# Side-chain swaps in a minibinder against a cupin domain

A glutamate sits in a loop just past the end of an accessible strand in the target, a cupin domain-containing protein from Actinomycetota. It offers a partner both a negative charge and a backbone available for hydrogen bonding.

Target sequence: MKFEFVTGAPISEEQALREAAEMGLHAIAYDHQQTEDSEVHFHEFNVNIWLISGEAAFATPDGEIYEAKSGCRLSAPAGWLHQELISPTHRLVLGTNIPASEWTQPIDKTEPGMLRA

Starting minibinder, 84 residues: LSSLLFKGFPMEELTDTEREVLEKVREKYAGYPDVRLASLSRIDDNTFIVKVNVDEYQVIIVFDVENGGLSEVFISMSRRKKRR

Predicted structure:
Amino acid sequence: MKFEFVTGAPISEEQALREAAEMGLHAIAYDHQQTEDSEVHFHEFNVNIWLISGEAAFATPDGEIYEAKSGCRLSAPAGWLHQELISPTHRLVLGTNIPASEWTQPIDKTEPGMLRA
Amino acid sequence: LSSLLFKGFPMEELTDTEREVLEKVREKYAGYPDVRLASLSRIDDNTFIVKVNVDEYQVIIVFDVENGGLSEVFISMSRRKKRR
């Protein structure tokens, strides 16, 4: 799986959940507010994000910034280094290849040996 | 009570339940000198995930809404990576 960031027409939560299901992903919709920039981290799972409403932004260590609004989709493989930047409350669908019940702690990983084989 | 539960956080945008979650987190770490809210997630009306930085640790707390109020149902701590 490769990193992709795509903009498009606004998408409903129902449609985003349907797209995630068609991809065979474990998906959940939720509201999120980021009140300070996170540390650079990665996850043990592939990440697929559908931005439903509001705005969010992600940065990578090379200085790229991905600003998302309704209709944006982000896909990133396990091990993708990023930060969540300060953002107001936004609603998203998160789809992952590993169900949340199987994720190991800490969810936000910072050391290379934490990557799931 | 005070709208300054955490520095720089706009309290007027919070629901009553979200305010209660943040008040519980503030009370939990009241004795610590450096407590900053990092993020707040609301999964449906019944589950809230708070990431809070307490000194050199990141703490993740999960709250569930149950009959009679909020319950802390999960907590984890990890050392934050040092800043340059």

This glutamate is target E36. The binder's first strand, residues 36 to 43, pairs with the target backbone from D31 to E36, while its second and fourth strands reach a target loop bearing Q105, P106 and D108. All structures and changes in binding described here are computed, not measured. Each variant is built on, and compared with, the best design so far, called the template.

## R42V

Per the model, binding after R42V moves upward relative to the starting design. The binder's arginine packs against target D31 and forms a salt bridge with it, whereas valine keeps only the backbone pairing. Binder S76 and S78 also lose their contacts with target Q105 and P106. Lost contacts do not explain a gain, but valine's preference for strand conformations may steady the pairing. This variant becomes the template.

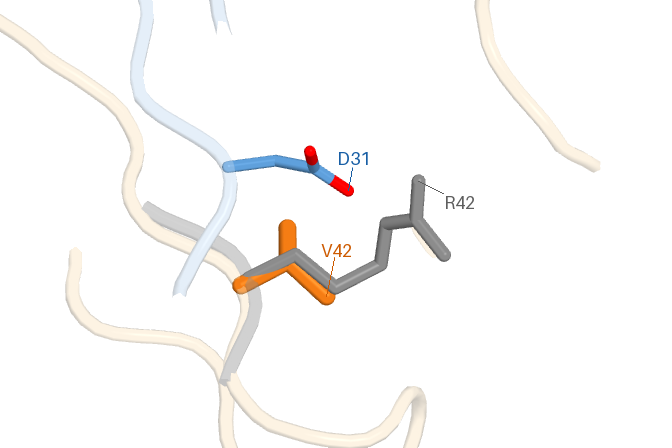
R42V beside target D31, with the old side chain gray, the new one orange and the target blue. These views use one predicted model apiece and draw its polar contacts as dashes; the description keeps to bonds found in a majority of the models.

## L37E

The predicted affinity conferred by L37E trails that of the template by a wide margin. Binder L37, in the first strand, rests against target T35 and hydrogen-bonds to it through the backbone. With glutamate, the model finds no reliable placement for the binder. A negative charge is plausibly unwelcome so near target E36, and losing a nonpolar side chain may add to the cost.

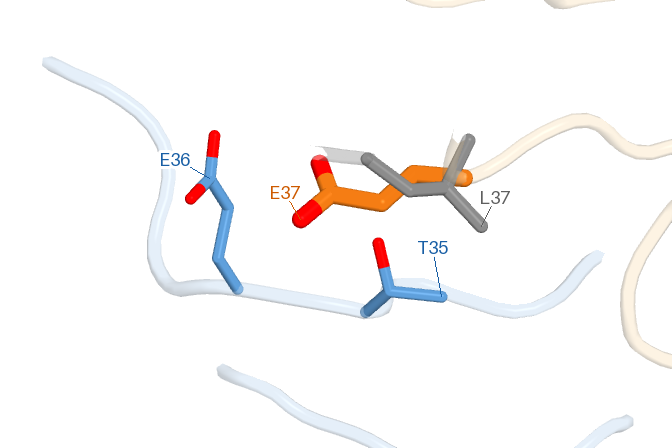
L37E with target T35 and E36.

## R36E

Variant R36E behaves in the model as a severely compromised binder. The template's arginine forms a salt bridge with target E36, and after the swap no dependable complex emerges. Reversing the charge probably turns attraction into repulsion at this end of the first strand.

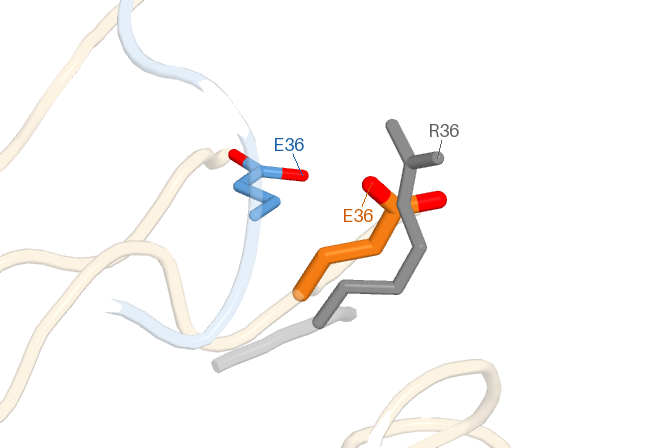
Binder swap R36E with target E36.

## L40H

When L40H is introduced into the template, predicted binding declines. Like leucine, histidine pairs with the backbone of target Q33 and packs against that residue, and it adds a hydrogen bond there. Binder E12 also gains contacts with target P88 and T89. These additions leave the decline unexplained, although a nonpolar side chain may suit this strand position better.

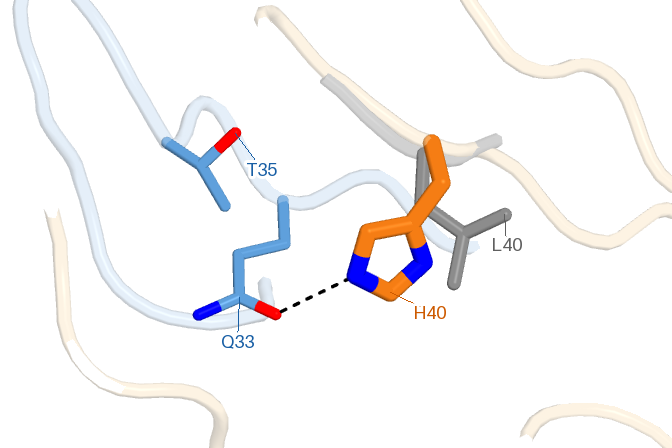
L40H with target Q33 and T35.

## S39P

Modelled binding after S39P moves sharply downward. Binder S39 lies against target Q34 in the middle of the paired strand, and the proline variant cannot be placed with confidence. Proline lacks an amide hydrogen and restricts backbone rotation, so it likely distorts the strand.

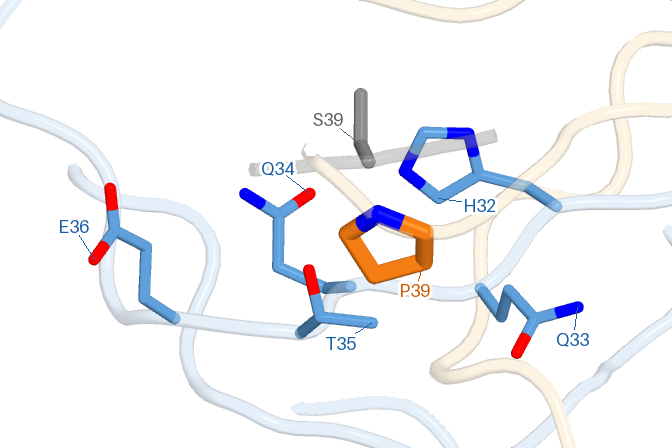
S39P laid onto the earlier design's pose, with target H32 through E36.

## L37G

The computed affinity conferred by L37G falls far below that of the template. Leucine's packing and backbone hydrogen bond with target T35 give way to an uncertain binding arrangement. Because glycine is uncharged, repulsion alone cannot account for both results at this position. Glycine and glutamate may both deprive the strand of nonpolar support.

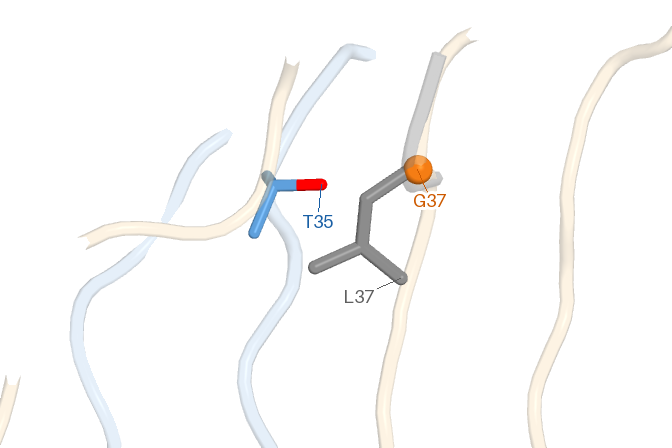
L37G with target T35.

## L40N and V42N

The variant combining L40N and V42N is predicted to be a weaker binder. Backbone pairing with target Q33 and D31 survives. Binder position 40 stops packing against Q33 and gains a backbone hydrogen bond to target H32, while binder F9 reaches target P88. Asparagine's low strand propensity may be responsible, but the two swaps cannot be judged separately.

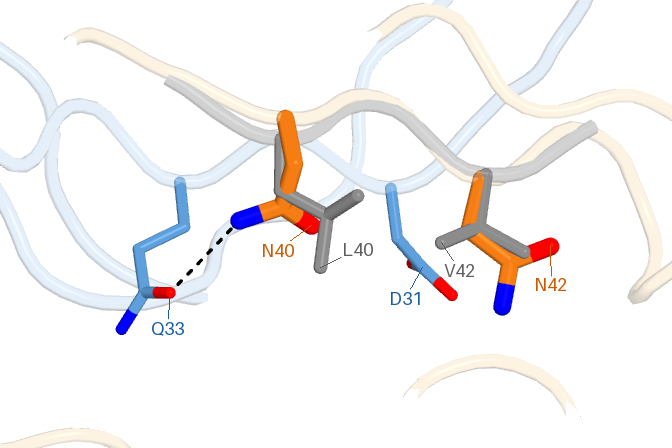
L40N and V42N with target D31 and Q33.

## A38N and S39Q

When A38N and S39Q enter the template together, modelled binding declines. Binder A38 pairs with the backbone of target T35 and E36, but asparagine pairs with Q33 instead and hydrogen-bonds to H32 and T35. Binder position 39 moves from target Q34 to Y30 and H32. The binder thus sits differently, which suggests that the new polar contacts do not compensate for leaving the original strand alignment.

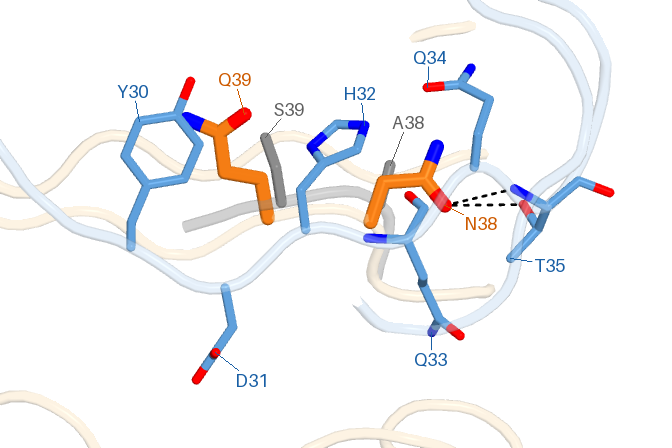
A38N and S39Q with target Y30 through T35, the old binder laid onto the new pose.

## N53H

Per the model, binding after N53H moves neither up nor down appreciably. Asparagine and histidine each hydrogen-bond to target E36 from the binder's second strand, so one donor appears to substitute for the other. The template keeps asparagine.

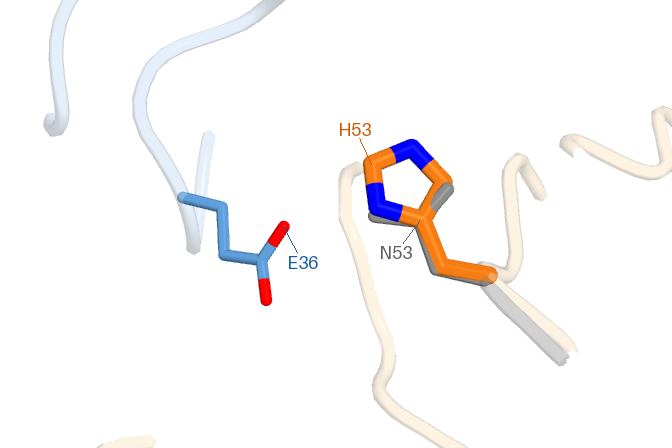
N53H with target E36.

## L14N and V42Y

The affinity predicted for L14N with V42Y lags far behind that of the template. Binder L14, in a loop, only grazes target Q33, and V42 pairs with the backbone of target D31. The variant has no well-defined bound position. Asparagine might weaken the binder's own packing, or tyrosine might crowd the interface, but neither swap is tested alone.

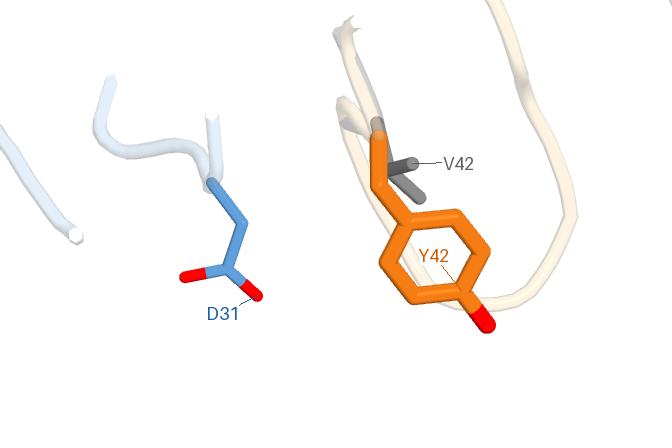
V42Y with target D31.

## I75L

Variant I75L behaves in the model as an improved binder. Neither isoleucine nor leucine makes a persistent target contact from this fourth-strand position, so the interface offers no direct explanation. The differently branched side chain may fit better within the binder. I75L joins R42V in the template.

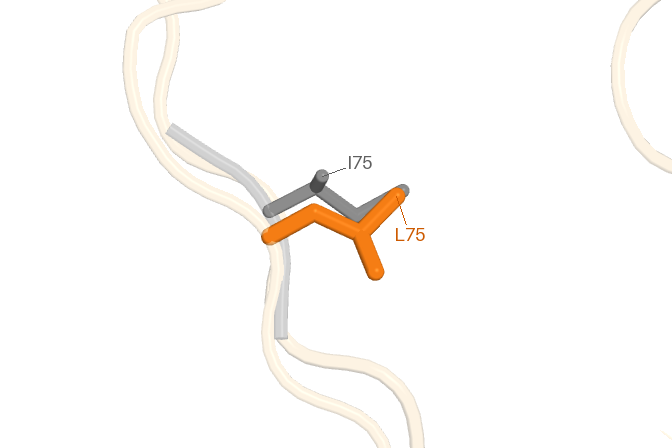
I75L, with no target residue close enough to be drawn.

## Q58R

When Q58R is introduced, computed binding declines. Glutamine in the binder's third strand makes only marginal contact with target D108, whereas arginine forms a salt bridge with it. Binder K51 already bridges to that aspartate in the starting design, so a second positive charge may add too little to repay the cost of ordering a long side chain.

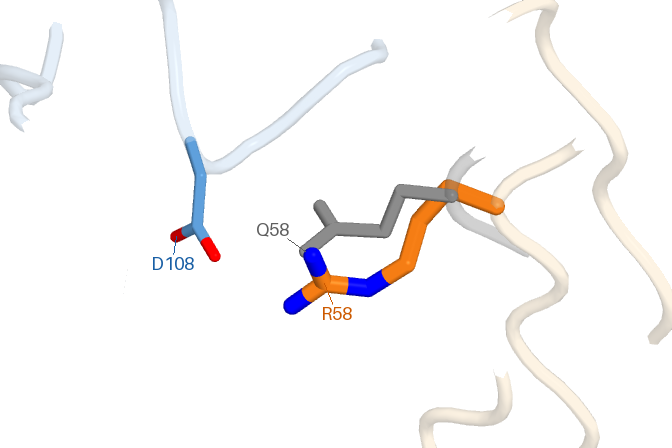
Q58R with target D108.

## L37V and A38L

Predicted binding after L37V and A38L moves upward relative to the template. Both positions keep their backbone hydrogen bonds, which together span target Q34, T35 and E36. Valine gives up leucine's packing against T35, and binder F74 draws back from target Q105. The gain may reflect a better-organized strand, since no contact is added, though neither swap can take the credit alone. Both are carried forward.

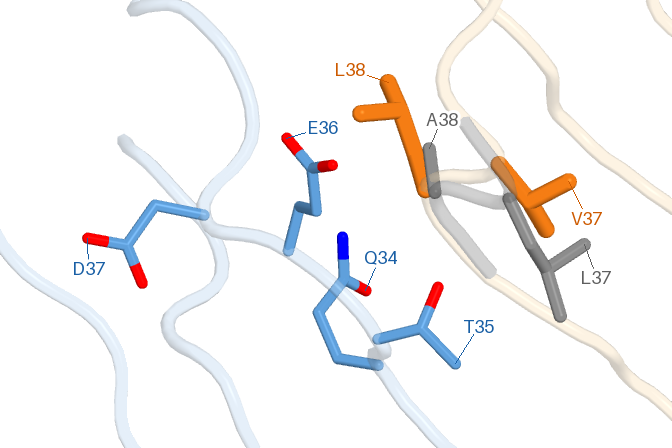
L37V and A38L with target Q34, T35, E36 and D37.

## M11N

The modelled affinity conferred by M11N roughly equals that of the template. Neither side chain engages the target consistently from this binder loop, which may be why the change in polarity matters little. Methionine stays.

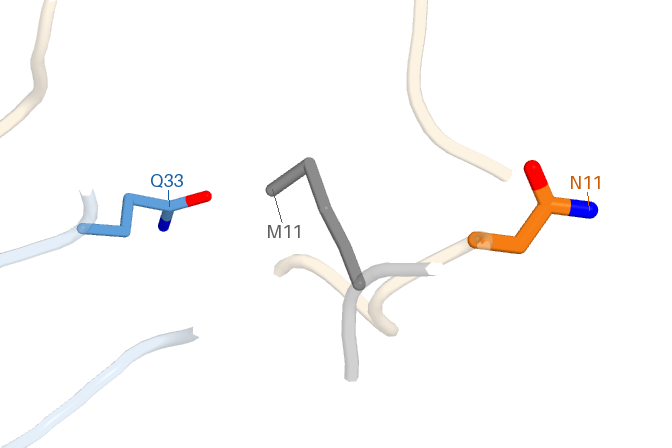
M11N with target Q33.

## F74L

Variant F74L is modelled as a compromised binder. The fourth-strand phenylalanine brushes target Q105, while leucine makes no lasting contact. Binder L75 gains a backbone hydrogen bond to Q105, but S76 loses the bond it makes there in the current template. Binder F9 and I43 also lose packing against target Q33 and I28, respectively. These scattered changes suggest that the ring helps position other parts of the binder.

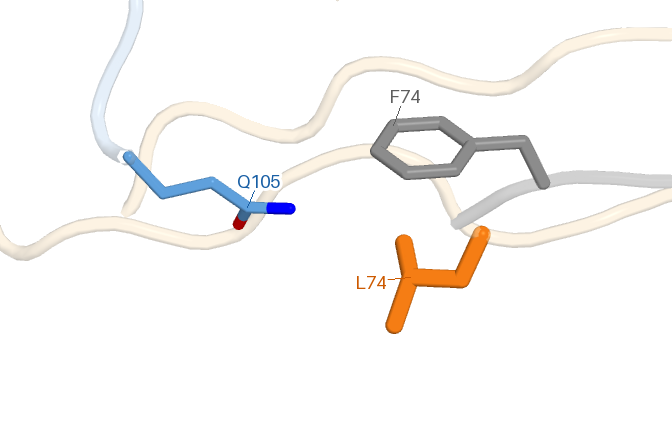
F74L with target Q105.

## I43M and R79K

When I43M and R79K are introduced, predicted binding holds about steady. Methionine retains isoleucine's packing against target Y30 but not I28. Lysine, like arginine, lightly touches target M114, and it also grazes P106. Binder D44 gains a salt bridge with target R91 while nearing the like-charged target E13, and binder F9 loses its packing with target Q33. Gains and losses may cancel, and neither swap is kept.

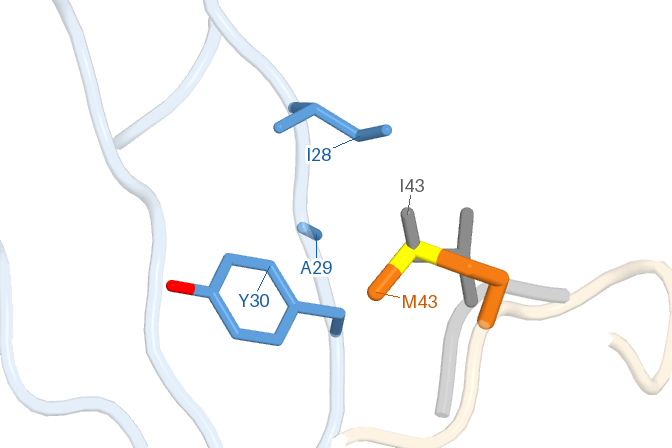
I43M with target I28, A29 and Y30.

## S78D

Per the model, binding after S78D shows no clear movement. Serine in the binder's fourth strand lies against target P106, and aspartate extends that contact to Q105. Both neighbors are uncharged, which may explain why an acid is tolerated here. The template retains serine.

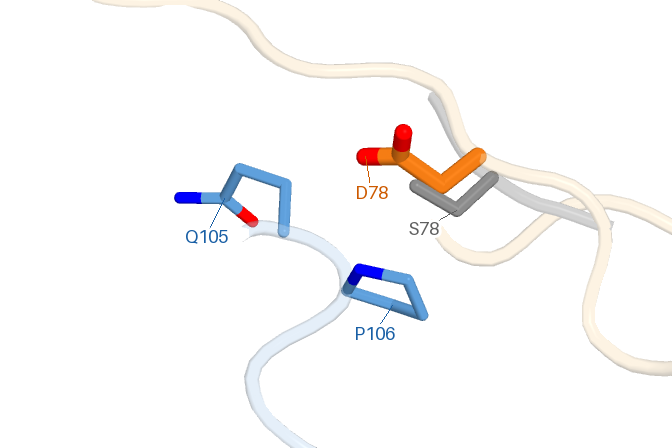
S78D with target Q105 and P106.

## L5F

The affinity expected from L5F about matches that of the template. Leucine in this binder loop skims target I86, and phenylalanine also reaches target E55 and P88. All these contacts are glancing, apparently too light to matter, and the swap is not adopted.

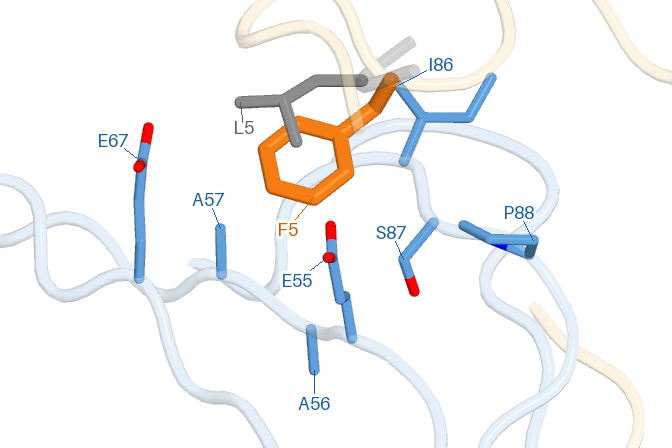
L5F with nearby target residues, including E55, I86 and P88.

## The design with L37V, A38L, R42V and I75L

The best design overall carries L37V, A38L, R42V and I75L. It is predicted to bind far better than the starting design, and its interface is modelled with confidence.

Final sequence: LSSLLFKGFPMEELTDTEREVLEKVREKYAGYPDVRVLSLSVIDDNTFIVKVNVDEYQVIIVFDVENGGLSEVFLSMSRRKKRR

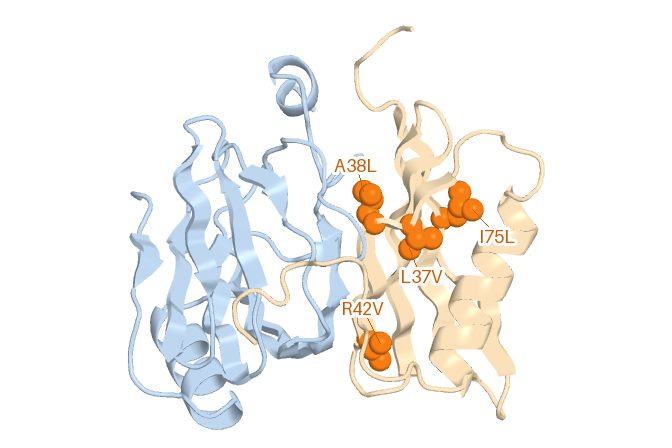
The final complex, with the target pale blue, the binder pale orange and the side chains that differ from the start as orange spheres.

## What the target asks of a binder

The predictions favor a regular first strand whose backbone pairs with target D31, Q33, T35 and E36 through binder positions 42, 40 and 38. Nonpolar side chains suited to a strand fare best: valine at 42, leucine at 40, and valine at 37 together with leucine at 38. Binder S39 and S41 meet target Q34 and H32, I43 covers target I28 and Y30, and F9 lies over target Q33 and T35. Arginine is strongly preferred to glutamate at binder position 36, although in the final model it packs against target E36 without the earlier salt bridge.

Around this strand, binder K51 and R80 supply positive charges for target D108 and E39, while Q58 and S76 offer neutral hydrogen bonds to target D108 and Q105. Phenylalanine at binder position 74 and leucine at 75 are favored despite little direct contact, perhaps as structural support.

The predictions weigh most heavily against glutamate at binder position 36 or 37, glycine at 37, proline at 39, and L14N combined with V42Y. They also disfavor the polar swaps tried from 38 to 42 and arginine at 58. Against this target, preserving the backbone pairing appears to count for more than adding a hydrogen bond or salt bridge.